The target is a bacterial HPt domain-containing protein.

Target sequence: MNFKESAENLGLEEDEYLELIDLFVEVGKTDLDKLQSGIDDENAEEVAKAAHSLKGASGNLGLMEFFQIAKKIEEKGRNGQLEGTAEATRALKERLKAVAEFSRSA

Starting nanobody, numbered sequentially along the chain: EVQLVESGGGLVQPGGSLRLSCAASGVTSDTYTMGWFRQAPGKGREFVATHRRIGTIDRTNYADSVKGRFTISRDNAGNSVYLQMNSLRAEDTAVYYCLFEEINLLGYNGRYSYWGQGTQVTVSS

Predicted complex (target, then binder):
Amino acid sequence: MNFKESAENLGLEEDEYLELIDLFVEVGKTDLDKLQSGIDDENAEEVAKAAHSLKGASGNLGLMEFFQIAKKIEEKGRNGQLEGTAEATRALKERLKAVAEFSRSA
Amino acid sequence: EVQLVESGGGLVQPGGSLRLSCAASGVTSDTYTMGWFRQAPGKGREFVATHRRIGTIDRTNYADSVKGRFTISRDNAGNSVYLQMNSLRAEDTAVYYCLFEEINLLGYNGRYSYWGQGTQVTVSS
């Protein structure tokens, strides 16, 4: 993760970008809960919807590894194929924790 | 869709003051920049002043030509921005355009810029 480069690409100061990262972490926790609930309920539409939100937010912030995982989950949800989505969601939860920890150490 | 309504332009003598207003409607984010650009006849649009809010951070910027004379401010309760213009000079004569620019964290839509239709400021004896 290169927060300085990502902030520059958005035309923001680093402190402003870190504020957006903090908002992303907060919103992302909510969206990950919705994603997990959709998986638990075998609700492919809810899975796709929650993954779409995570994909968009992470893409806008330049969090490309997070974005790629969310994109894959969204595609699986749209196709009604939920195999592997629980494992991918766990990976997103770990990455969200890493983003939050990196933001605090910056 | 964001829409902008500008007001407050007019004719004023050198040394006088005007206050421009820009009200934004349709705003869905609290992460945005509002501000003012101006365009004199035969010239391109020139930066005047901006107020950017991201989270708890507020940041203002001014063009050198207006520092100390113009003040940008924002309605804490609404999505309006104001430009207090003091000590006006003939070279301040221009159409003043409101800018609204937001960062959309939902979906793939990044930053969007919206422009008002402009309000004329004329500084003349």
């Amino acid at each position: 993760m290169n927060f300085k480069e990502s902030a520059e690409n958005l035309g923001l100061e680093e402190d402003e970008y870190l504020e957006l990262i903090d908002l992303f972490v907060e919103v992302g926790k909510t969206d990950l809960d919705k994603l997990q609930s959709g998986i638990d309920d075998e609700n492919a539409e809810e899975v796709a919807k929650a993954a779409h939100s995570l994909k968009g937010a992470s893409g806008n912030l330049g969090l490309m590894e997070f974005f790629q995982i969310a994109k894959k989950i969204e595609e699986k949800g749209r196709n009604g194929q939920l195999e592997g989505t629980a494992e991918a969601t766990r990976a997103l939860k770990e990455r969200l924790k890493a983003v939050a920890e990196f933001s605090r150490s910056a | 869709e964001v829409q902008l309504v500008e007001s407050g332009g007019g004719l004023v003598q050198p040394g006088g003051s005007l206050r421009l207003s820009c009200a934004a409607s349709g705003v869905t984010s609290d992460t945005y920049t509002m501000g003012w650009f101006r365009q004199a006849p035969g010239k391109g649009r020139e930066f005047v002043a901006t107020h950017r809010r991201i989270g708890t951070i507020d940041r203002t910027n001014y063009a050198d030509s207006v520092k100390g004379r113009f003040t940008i401010s924002r309605d804490n309760a609404g999505n309006s921005v104001y430009l207090q213009m003091n000590s006006l000079r003939a070279e301040d004569t221009a159409v003043y355009y409101c800018l609204f620019e937001e960062i959309n964290l939902l979906g793939y839509n990044g930053r969007y810029s919206y422009w008002g239709q402009g309000t004329q400021v004329t500084v003349s004896s």

Every structure and binding effect here is a computer prediction, not a measurement.

What happens when the nanobody takes two mutations, Arg59 to Met in CDR2 and Arg111 to Leu in CDR3?

Result: Computed binding goes down sharply, and the starting nanobody remains the parent sequence. Arg59 forms salt bridges with the target's Asp15 and Glu16, while Arg111 hydrogen-bonds to the target backbone at Leu10. Nonpolar side chains can do neither, which may be why no reliable complex is predicted.

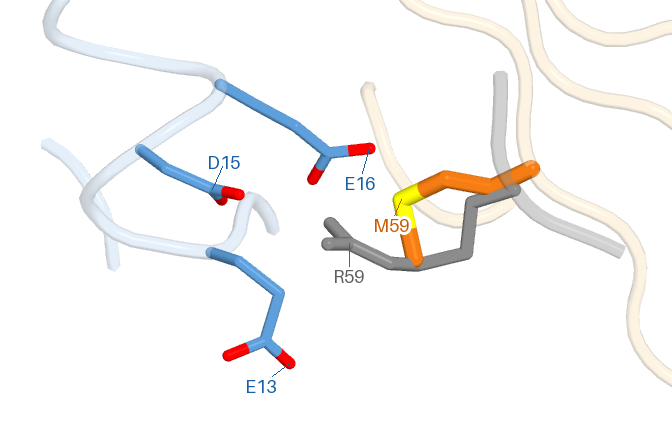
Arg59 to Met, overlaid on the parent pose, with the old side chain gray, the new one orange, and target residues Glu13, Asp15 and Glu16 blue. Only one of the repeated predictions is pictured each time, with dashes for its possible hydrogen bonds; a bond that most other predictions lack is treated as absent in the text.

How does a design with Ile54 to Val in CDR2 and Leu106 to Phe in CDR3 fare?

Result: Computed binding goes up, and this becomes the parent sequence. The smaller Val54 lets go of target Leu12 but keeps Glu16 and Leu20. Where Leu106 had no lasting partner, Phe106 rests against target Phe24, Val27 and Ala57. Covering that hydrophobic patch is a plausible benefit, though the mutations are not tested separately.

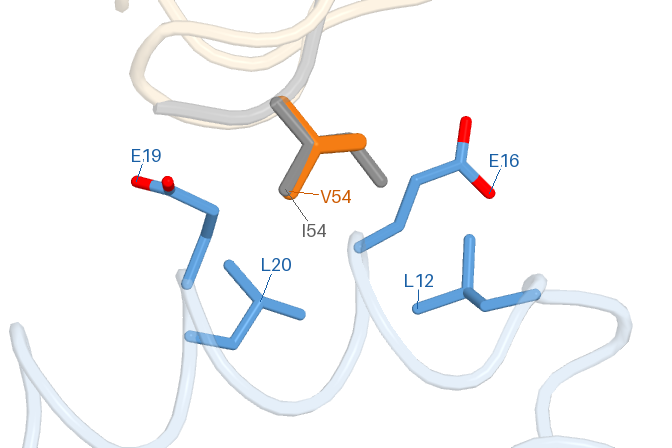
Ile54 to Val, with target Leu12, Glu16, Glu19 and Leu20.

What would you expect from Arg52 to Val and Thr56 to Arg in CDR2, plus Asn109 to His in CDR3?

Result: The trio is predicted to diminish binding greatly, leaving no dependable binding mode. In the parent, Arg52 pairs with target Glu16, Thr56 hydrogen-bonds to target Glu19, and Asn109 only grazes the surface. Disrupting the bonds to those glutamates is a likely cause.

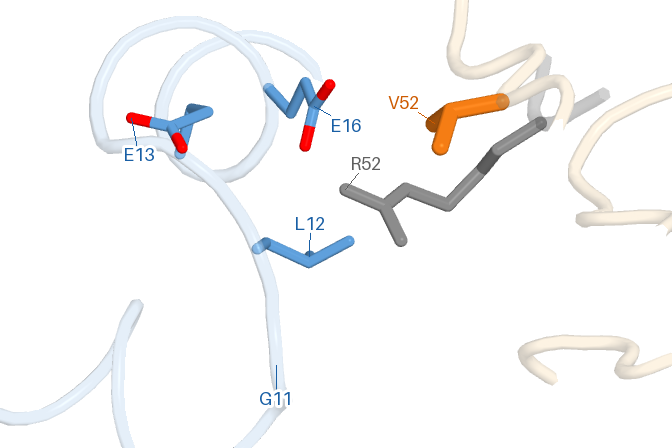
Arg52 to Val, with target Gly11, Leu12, Glu13 and Glu16.

Within CDR3, what do Phe106 to Tyr, Asn109 to Asp and Arg111 to Ser do?

Result: Computed binding holds about level, and the parent sequence stays. Tyr106 keeps target Val27 and Ala57 but not Phe24, while Asp109 and Ser111 make no persistent contact. Arg111's hydrogen bond to the target backbone therefore seems dispensable, at least in this combination.

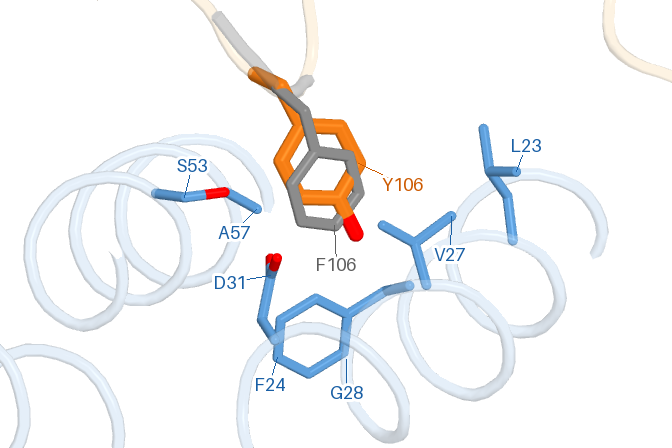
Phe106 to Tyr, with target residues including Phe24, Val27 and Ala57.

Suppose CDR2 takes Val54 to Lys, Thr56 to Ile and Arg59 to Asn. Which way does the prediction move?

Result: Computed binding goes far down, and the nanobody cannot be placed with confidence. Ile lacks the hydroxyl that Thr56 offers target Glu19, Asn cannot form salt bridges with target Asp15 and Glu16, and Lys brings charge beside target Leu20. Any of these could contribute.

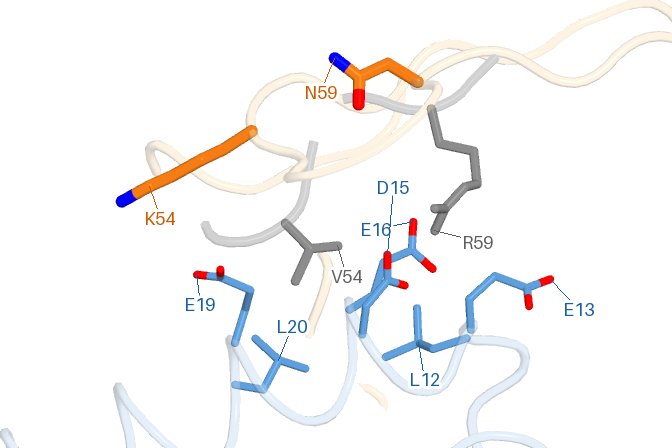
Arg59 to Asn and Val54 to Lys on the parent pose, with target Asp15, Glu16 and Leu20.

What comes of replacing three glycines, with Gly55 to Leu in CDR2, and Gly107 to Ala and Gly110 to Pro in CDR3?

Result: The set is predicted to boost binding and is carried forward. The glycines made little contact. Now Leu55 lies against target Glu19, Leu20 and Leu23, while target Asn60 gains a backbone hydrogen bond from Ala107 and contact with Pro110. Some interactions lapse, including that of Phe106 with target Phe24, but extra buried surface and stiffer loops may outweigh them.

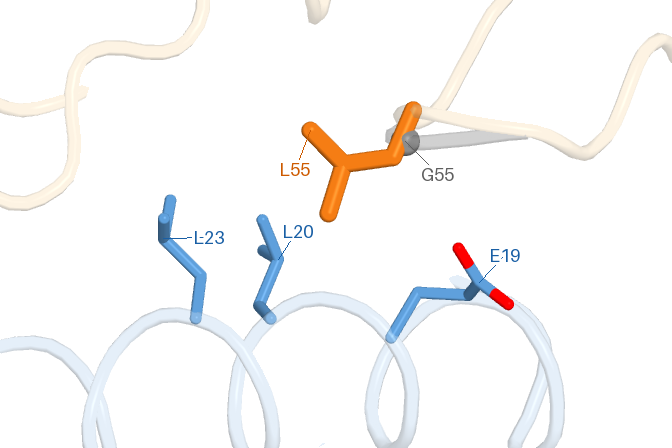
Gly55 to Leu, with target Glu19, Leu20 and Leu23.

How about Asp58 to Gly in CDR2 with Ser113 to Asp in CDR3?

Result: Computed binding goes down, so the pair is dropped. Neither position steadily touches the target before or after, and the nanobody's Thr31 even gains contact with target Leu20. The contacts do not explain this loss.

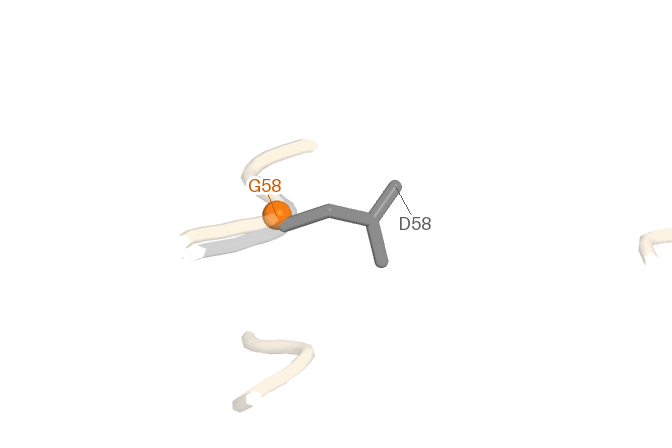
Asp58 to Gly, with no target residue near enough to draw.

What follows from Arg52 to Pro and Arg59 to Lys?

Result: Together they are predicted to diminish binding severely, and no trustworthy complex emerges. Proline removes Arg52's salt bridge to target Glu16 and may distort the loop. Lys59 stays positive, but may not span target Asp15 and Glu16 as arginine's broad guanidinium group does.

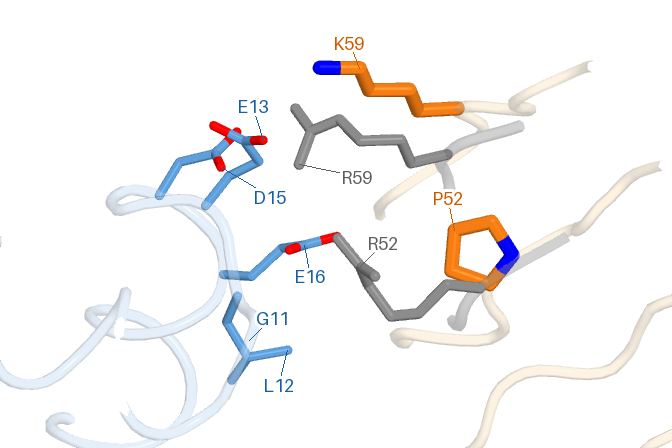
Arg52 to Pro and Arg59 to Lys on the parent pose, with target Leu12, Asp15 and Glu16.

Where do Arg52 to Phe and Arg111 to Asn lead?

Result: Computed binding goes down steeply, with the nanobody's placement uncertain. A phenyl ring might still cover target Leu12, as Arg52 does, but cannot pair with Glu16. Since an earlier design tolerates losing Arg111's bond to target Leu10, position 52 is the likelier cause, though it is not isolated.

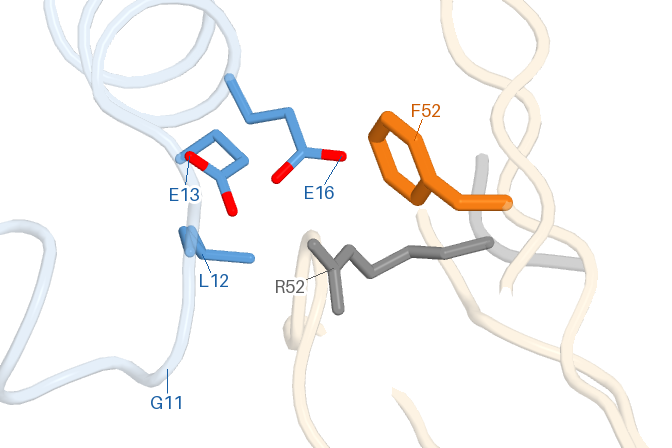
Arg52 to Phe on the parent pose, with target Gly11, Leu12, Glu13 and Glu16.

And what of Arg52 to Lys, combined with Ala107 to Lys and Arg111 to Asp?

Result: This design is predicted to diminish binding greatly. Lys52 preserves the salt bridge to target Glu16 and hydrogen-bonds to the backbone of Gly11. In CDR3, however, the bonds from position 107 to target Asn60 and from 111 to target Leu10 disappear. Keeping the charge at 52 is apparently not enough alongside these changes.

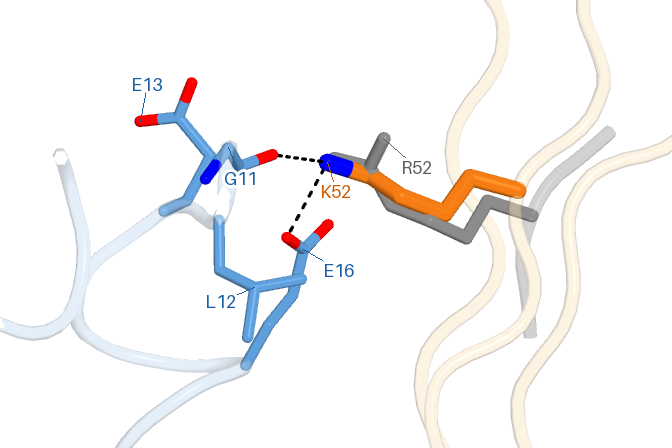
Arg52 to Lys, with target Gly11, Leu12, Glu13 and Glu16.

What is your guess for Ser29 to Thr in CDR1, with Ile103 to Phe and Ser113 to Asp in CDR3?

Result: Computed binding goes up, and all three enter the parent sequence. Ile103 touched target Leu12, whereas the larger Phe103 reaches target Leu20, and Arg59 settles back against target Glu16. Positions 29 and 113 still lack stable contacts, so the aromatic ring is a reasonable but unproven explanation.

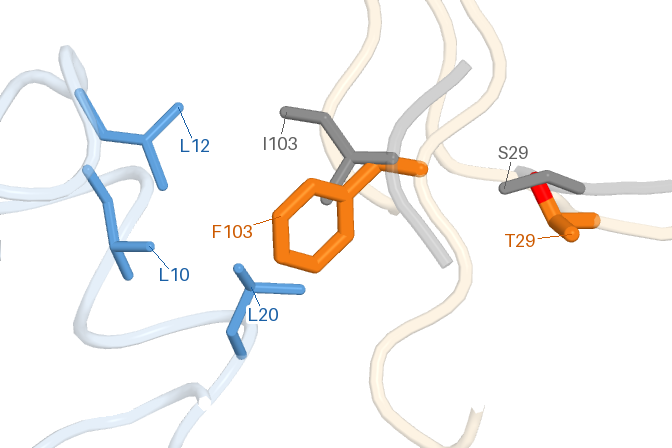
Ile103 to Phe and Ser29 to Thr, with target Leu10, Leu12 and Leu20.

How do the neighbouring mutations Leu55 to Thr and Thr56 to Ser play out?

Result: Computed binding is essentially unchanged, and the parent is retained. Ser56 hydrogen-bonds to target Glu19 just as threonine does, and Thr55 now bonds to it too. Positions 55 and 106 both lose target Leu23, so a polar gain may offset a hydrophobic loss.

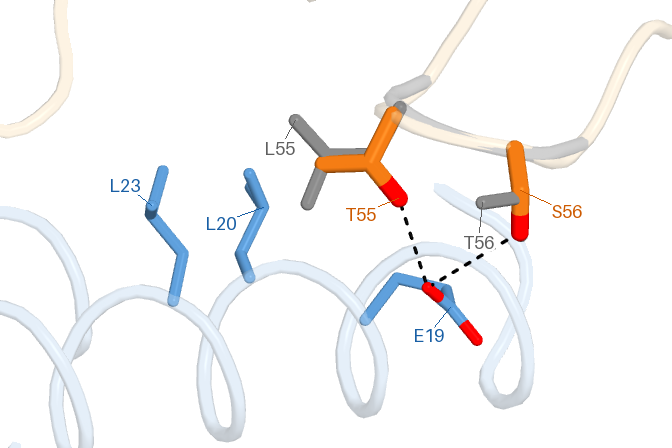
Leu55 to Thr and Thr56 to Ser, with target Glu19, Leu20 and Leu23.

What if the design carries Val54 to Arg, Thr56 to Asn and Phe106 to Val?

Result: Computed binding goes down heavily, and no convincing arrangement is found. Arginine puts a long, charged chain where valine fits against target Glu16 and Leu20, and Asn replaces the hydroxyl that bonds to target Glu19. Val106 is probably too short to cover target Leu23, Val27 and Ala57 as the ring now does.

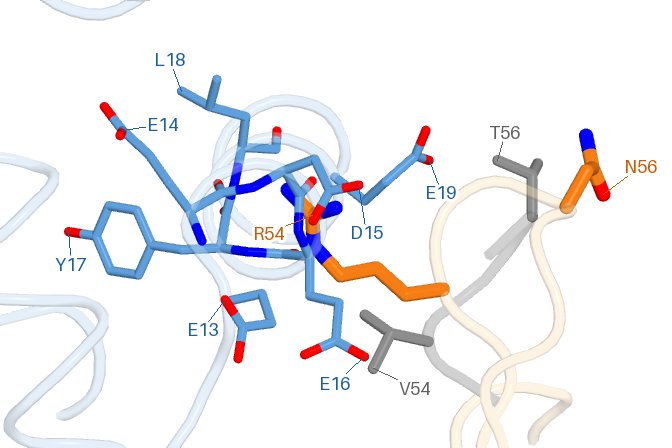
Val54 to Arg and Thr56 to Asn on the parent pose, with target Asp15, Glu16 and Glu19.

Consider Thr56 to Tyr, Ala107 to Asp and Pro110 to Ile. What changes?

Result: These mutations are predicted to diminish binding drastically, leaving the complex unresolved. Tyrosine holds its hydroxyl much farther out than threonine, perhaps too far for target Glu19. Ala107 and Pro110 both meet target Asn60, and adding charge while removing proline's constraint could unsettle that part of the loop.

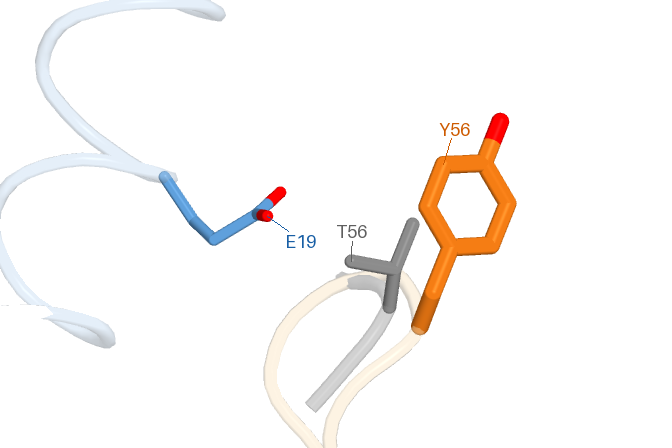
Thr56 to Tyr on the parent pose, with target Glu19.

What is the effect of Ile57 to Asn in CDR2 and Asn104 to Asp in CDR3?

Result: Computed binding goes down. Ile57 lies along target Asp15, Glu16 and Glu19, and Asn57 stays there, hydrogen-bonding to Asp15 and, through backbone, to Glu19. Arg59 fits less closely against target Glu16, while position 104 still only brushes target Asn60. The new bonds may not repay the cost of shedding water, or the acidic target may disfavor another negative charge.

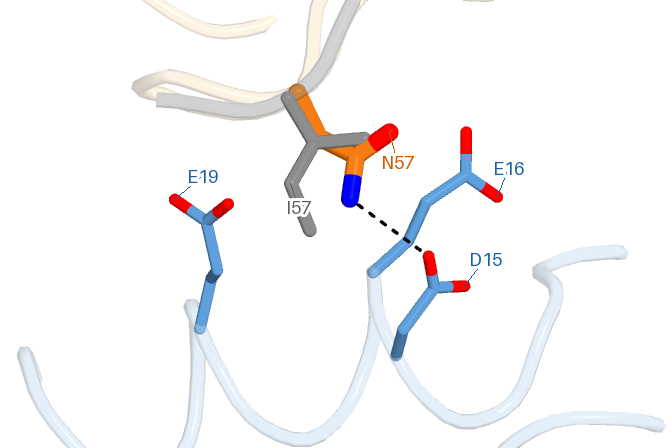
Ile57 to Asn, with target Asp15, Glu16 and Glu19.

How does the nanobody respond to Thr31 to Val in CDR1, with Leu105 to Arg and Arg111 to Val in CDR3?

Result: The combination is predicted to diminish binding sharply. Leu105 nestles among target Phe24, Ala57 and Leu61. Arg105 keeps the backbone bond to target Asn60 but leaves this cluster for Leu23, plausibly because charge is costly to bury. Phe106 also loses target Leu23 and Val27, Val111 lacks the bond to target Leu10, and position 31 remains marginal.

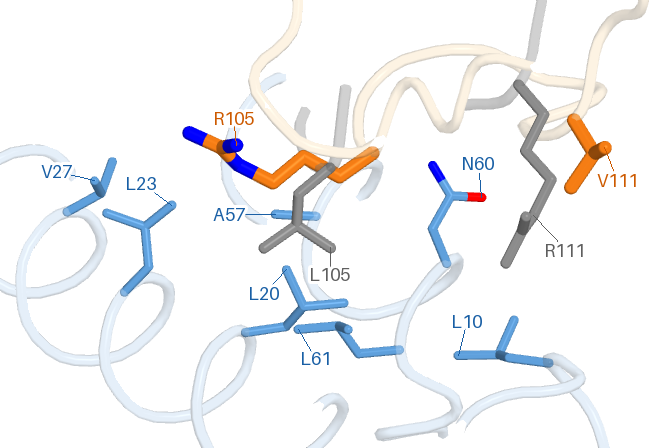
Leu105 to Arg and Arg111 to Val, with target residues including Leu10, Leu23, Ala57 and Leu61.

What happens with Val54 to Ile and Phe106 to Leu, which restore two starting residues?

Result: Computed binding goes down a long way. Ile54 regains target Leu12, but Leu106 holds only target Val27, giving up Leu23 and Ala57. This fits the idea that an aromatic ring covers the patch better, although once again the two positions change together.

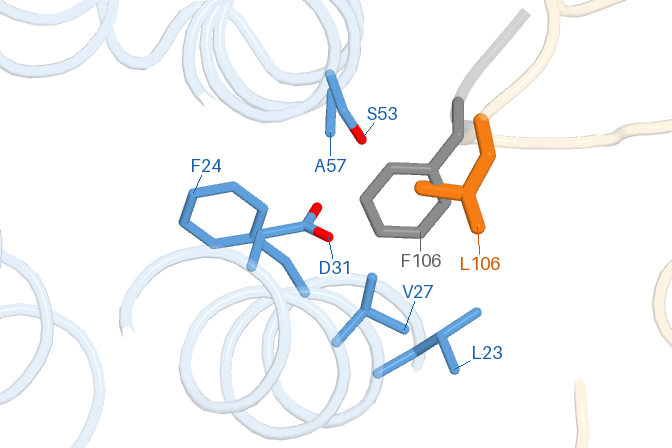
Phe106 to Leu, with target residues including Leu23, Val27 and Ala57.

What do you predict for Leu55 to Gln, Ile57 to Leu and Arg111 to Tyr?

Result: Computed binding goes down greatly. Gln55 keeps target Glu19 but loses Leu23, without the hydrogen bond that Thr55 gained. Leu57 meets the same acidic residues as isoleucine, and Tyr111 merely skims target Leu10 where arginine bonded to it. Small losses may add up, but the contacts do not fully explain so large a drop.

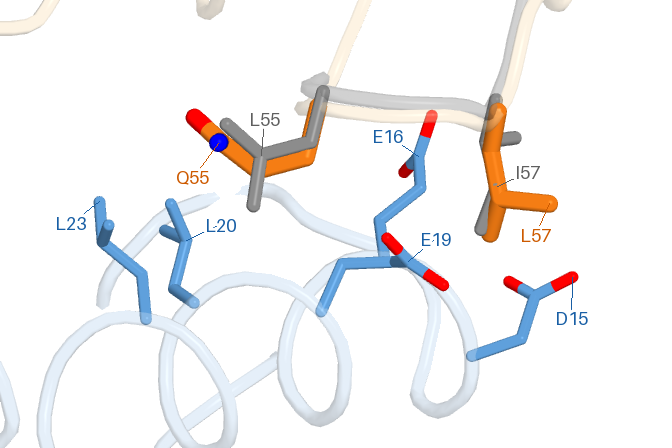
Ile57 to Leu and Leu55 to Gln, with target Asp15, Glu16, Glu19 and Leu23.

Where do Val54 to Phe, Phe103 to Asn and Pro110 to Leu leave the design?

Result: They are predicted to diminish binding severely, with no reliable fit to the target. Val54 and Phe103 both touch target Leu20, so a ring at 54 may crowd that spot while the small, polar Asn103 withdraws hydrophobic cover. Leu110 also replaces the rigid ring that rests on target Asn60.

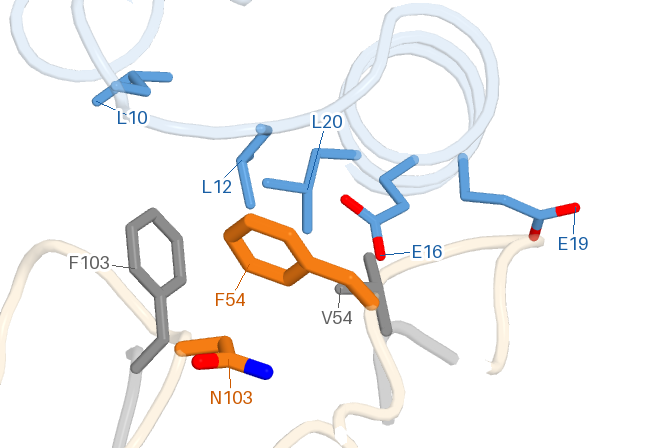
Val54 to Phe and Phe103 to Asn on the parent pose, with target Leu12, Glu16 and Leu20.

The best design overall is thus the parent sequence carrying Ser29 to Thr, Ile54 to Val, Gly55 to Leu, Ile103 to Phe, Leu106 to Phe, Gly107 to Ala, Gly110 to Pro and Ser113 to Asp. Its computed binding is far better than the starting nanobody's, and its interface is predicted with confidence.

Final sequence: EVQLVESGGGLVQPGGSLRLSCAASGVTTDTYTMGWFRQAPGKGREFVATHRRVLTIDRTNYADSVKGRFTISRDNAGNSVYLQMNSLRAEDTAVYYCLFEEFNLFAYNPRYDYWGQGTQVTVSS

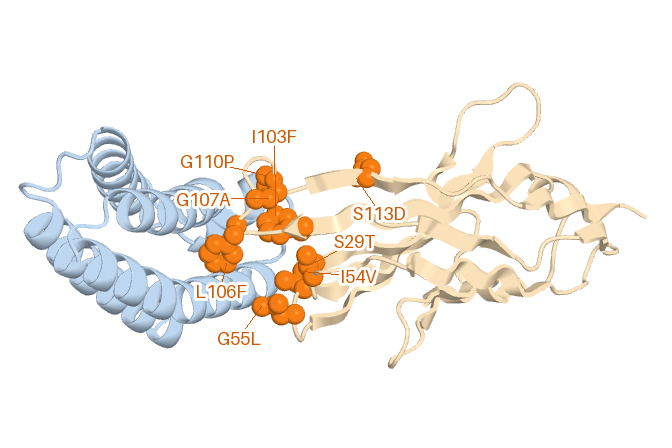
The whole final complex, with the target pale blue, the nanobody pale orange, and side chains that differ from the start as orange spheres.

So what does this target want from a binder? In CDR2, the predictions favor partners for its acidic surface: Arg52 and Arg59 for target Glu16, with Arg59 also reaching Asp15, and a small hydroxyl side chain at 56 for target Glu19. Around them they favor compact Val54, Ile57 and Leu55, though Thr55 does about as well alongside Ser56.

In CDR3, they favor hydrophobic cover for the target's helices: Phe103 on target Leu20, Leu105 among target Phe24, Ala57 and Leu61, and an aromatic ring at 106 over target Val27 and Ala57. Ala107 and Pro110 suit target Asn60, while Arg111's bond to target Leu10 can be spared in at least one setting.

Because every design changes several residues, the warnings are inferences too. The predictions argue against removing the CDR2 arginines, placing bulky side chains at 54 or 56, shrinking the rings at 103 or 106, and introducing charge at 54, 105 or 107.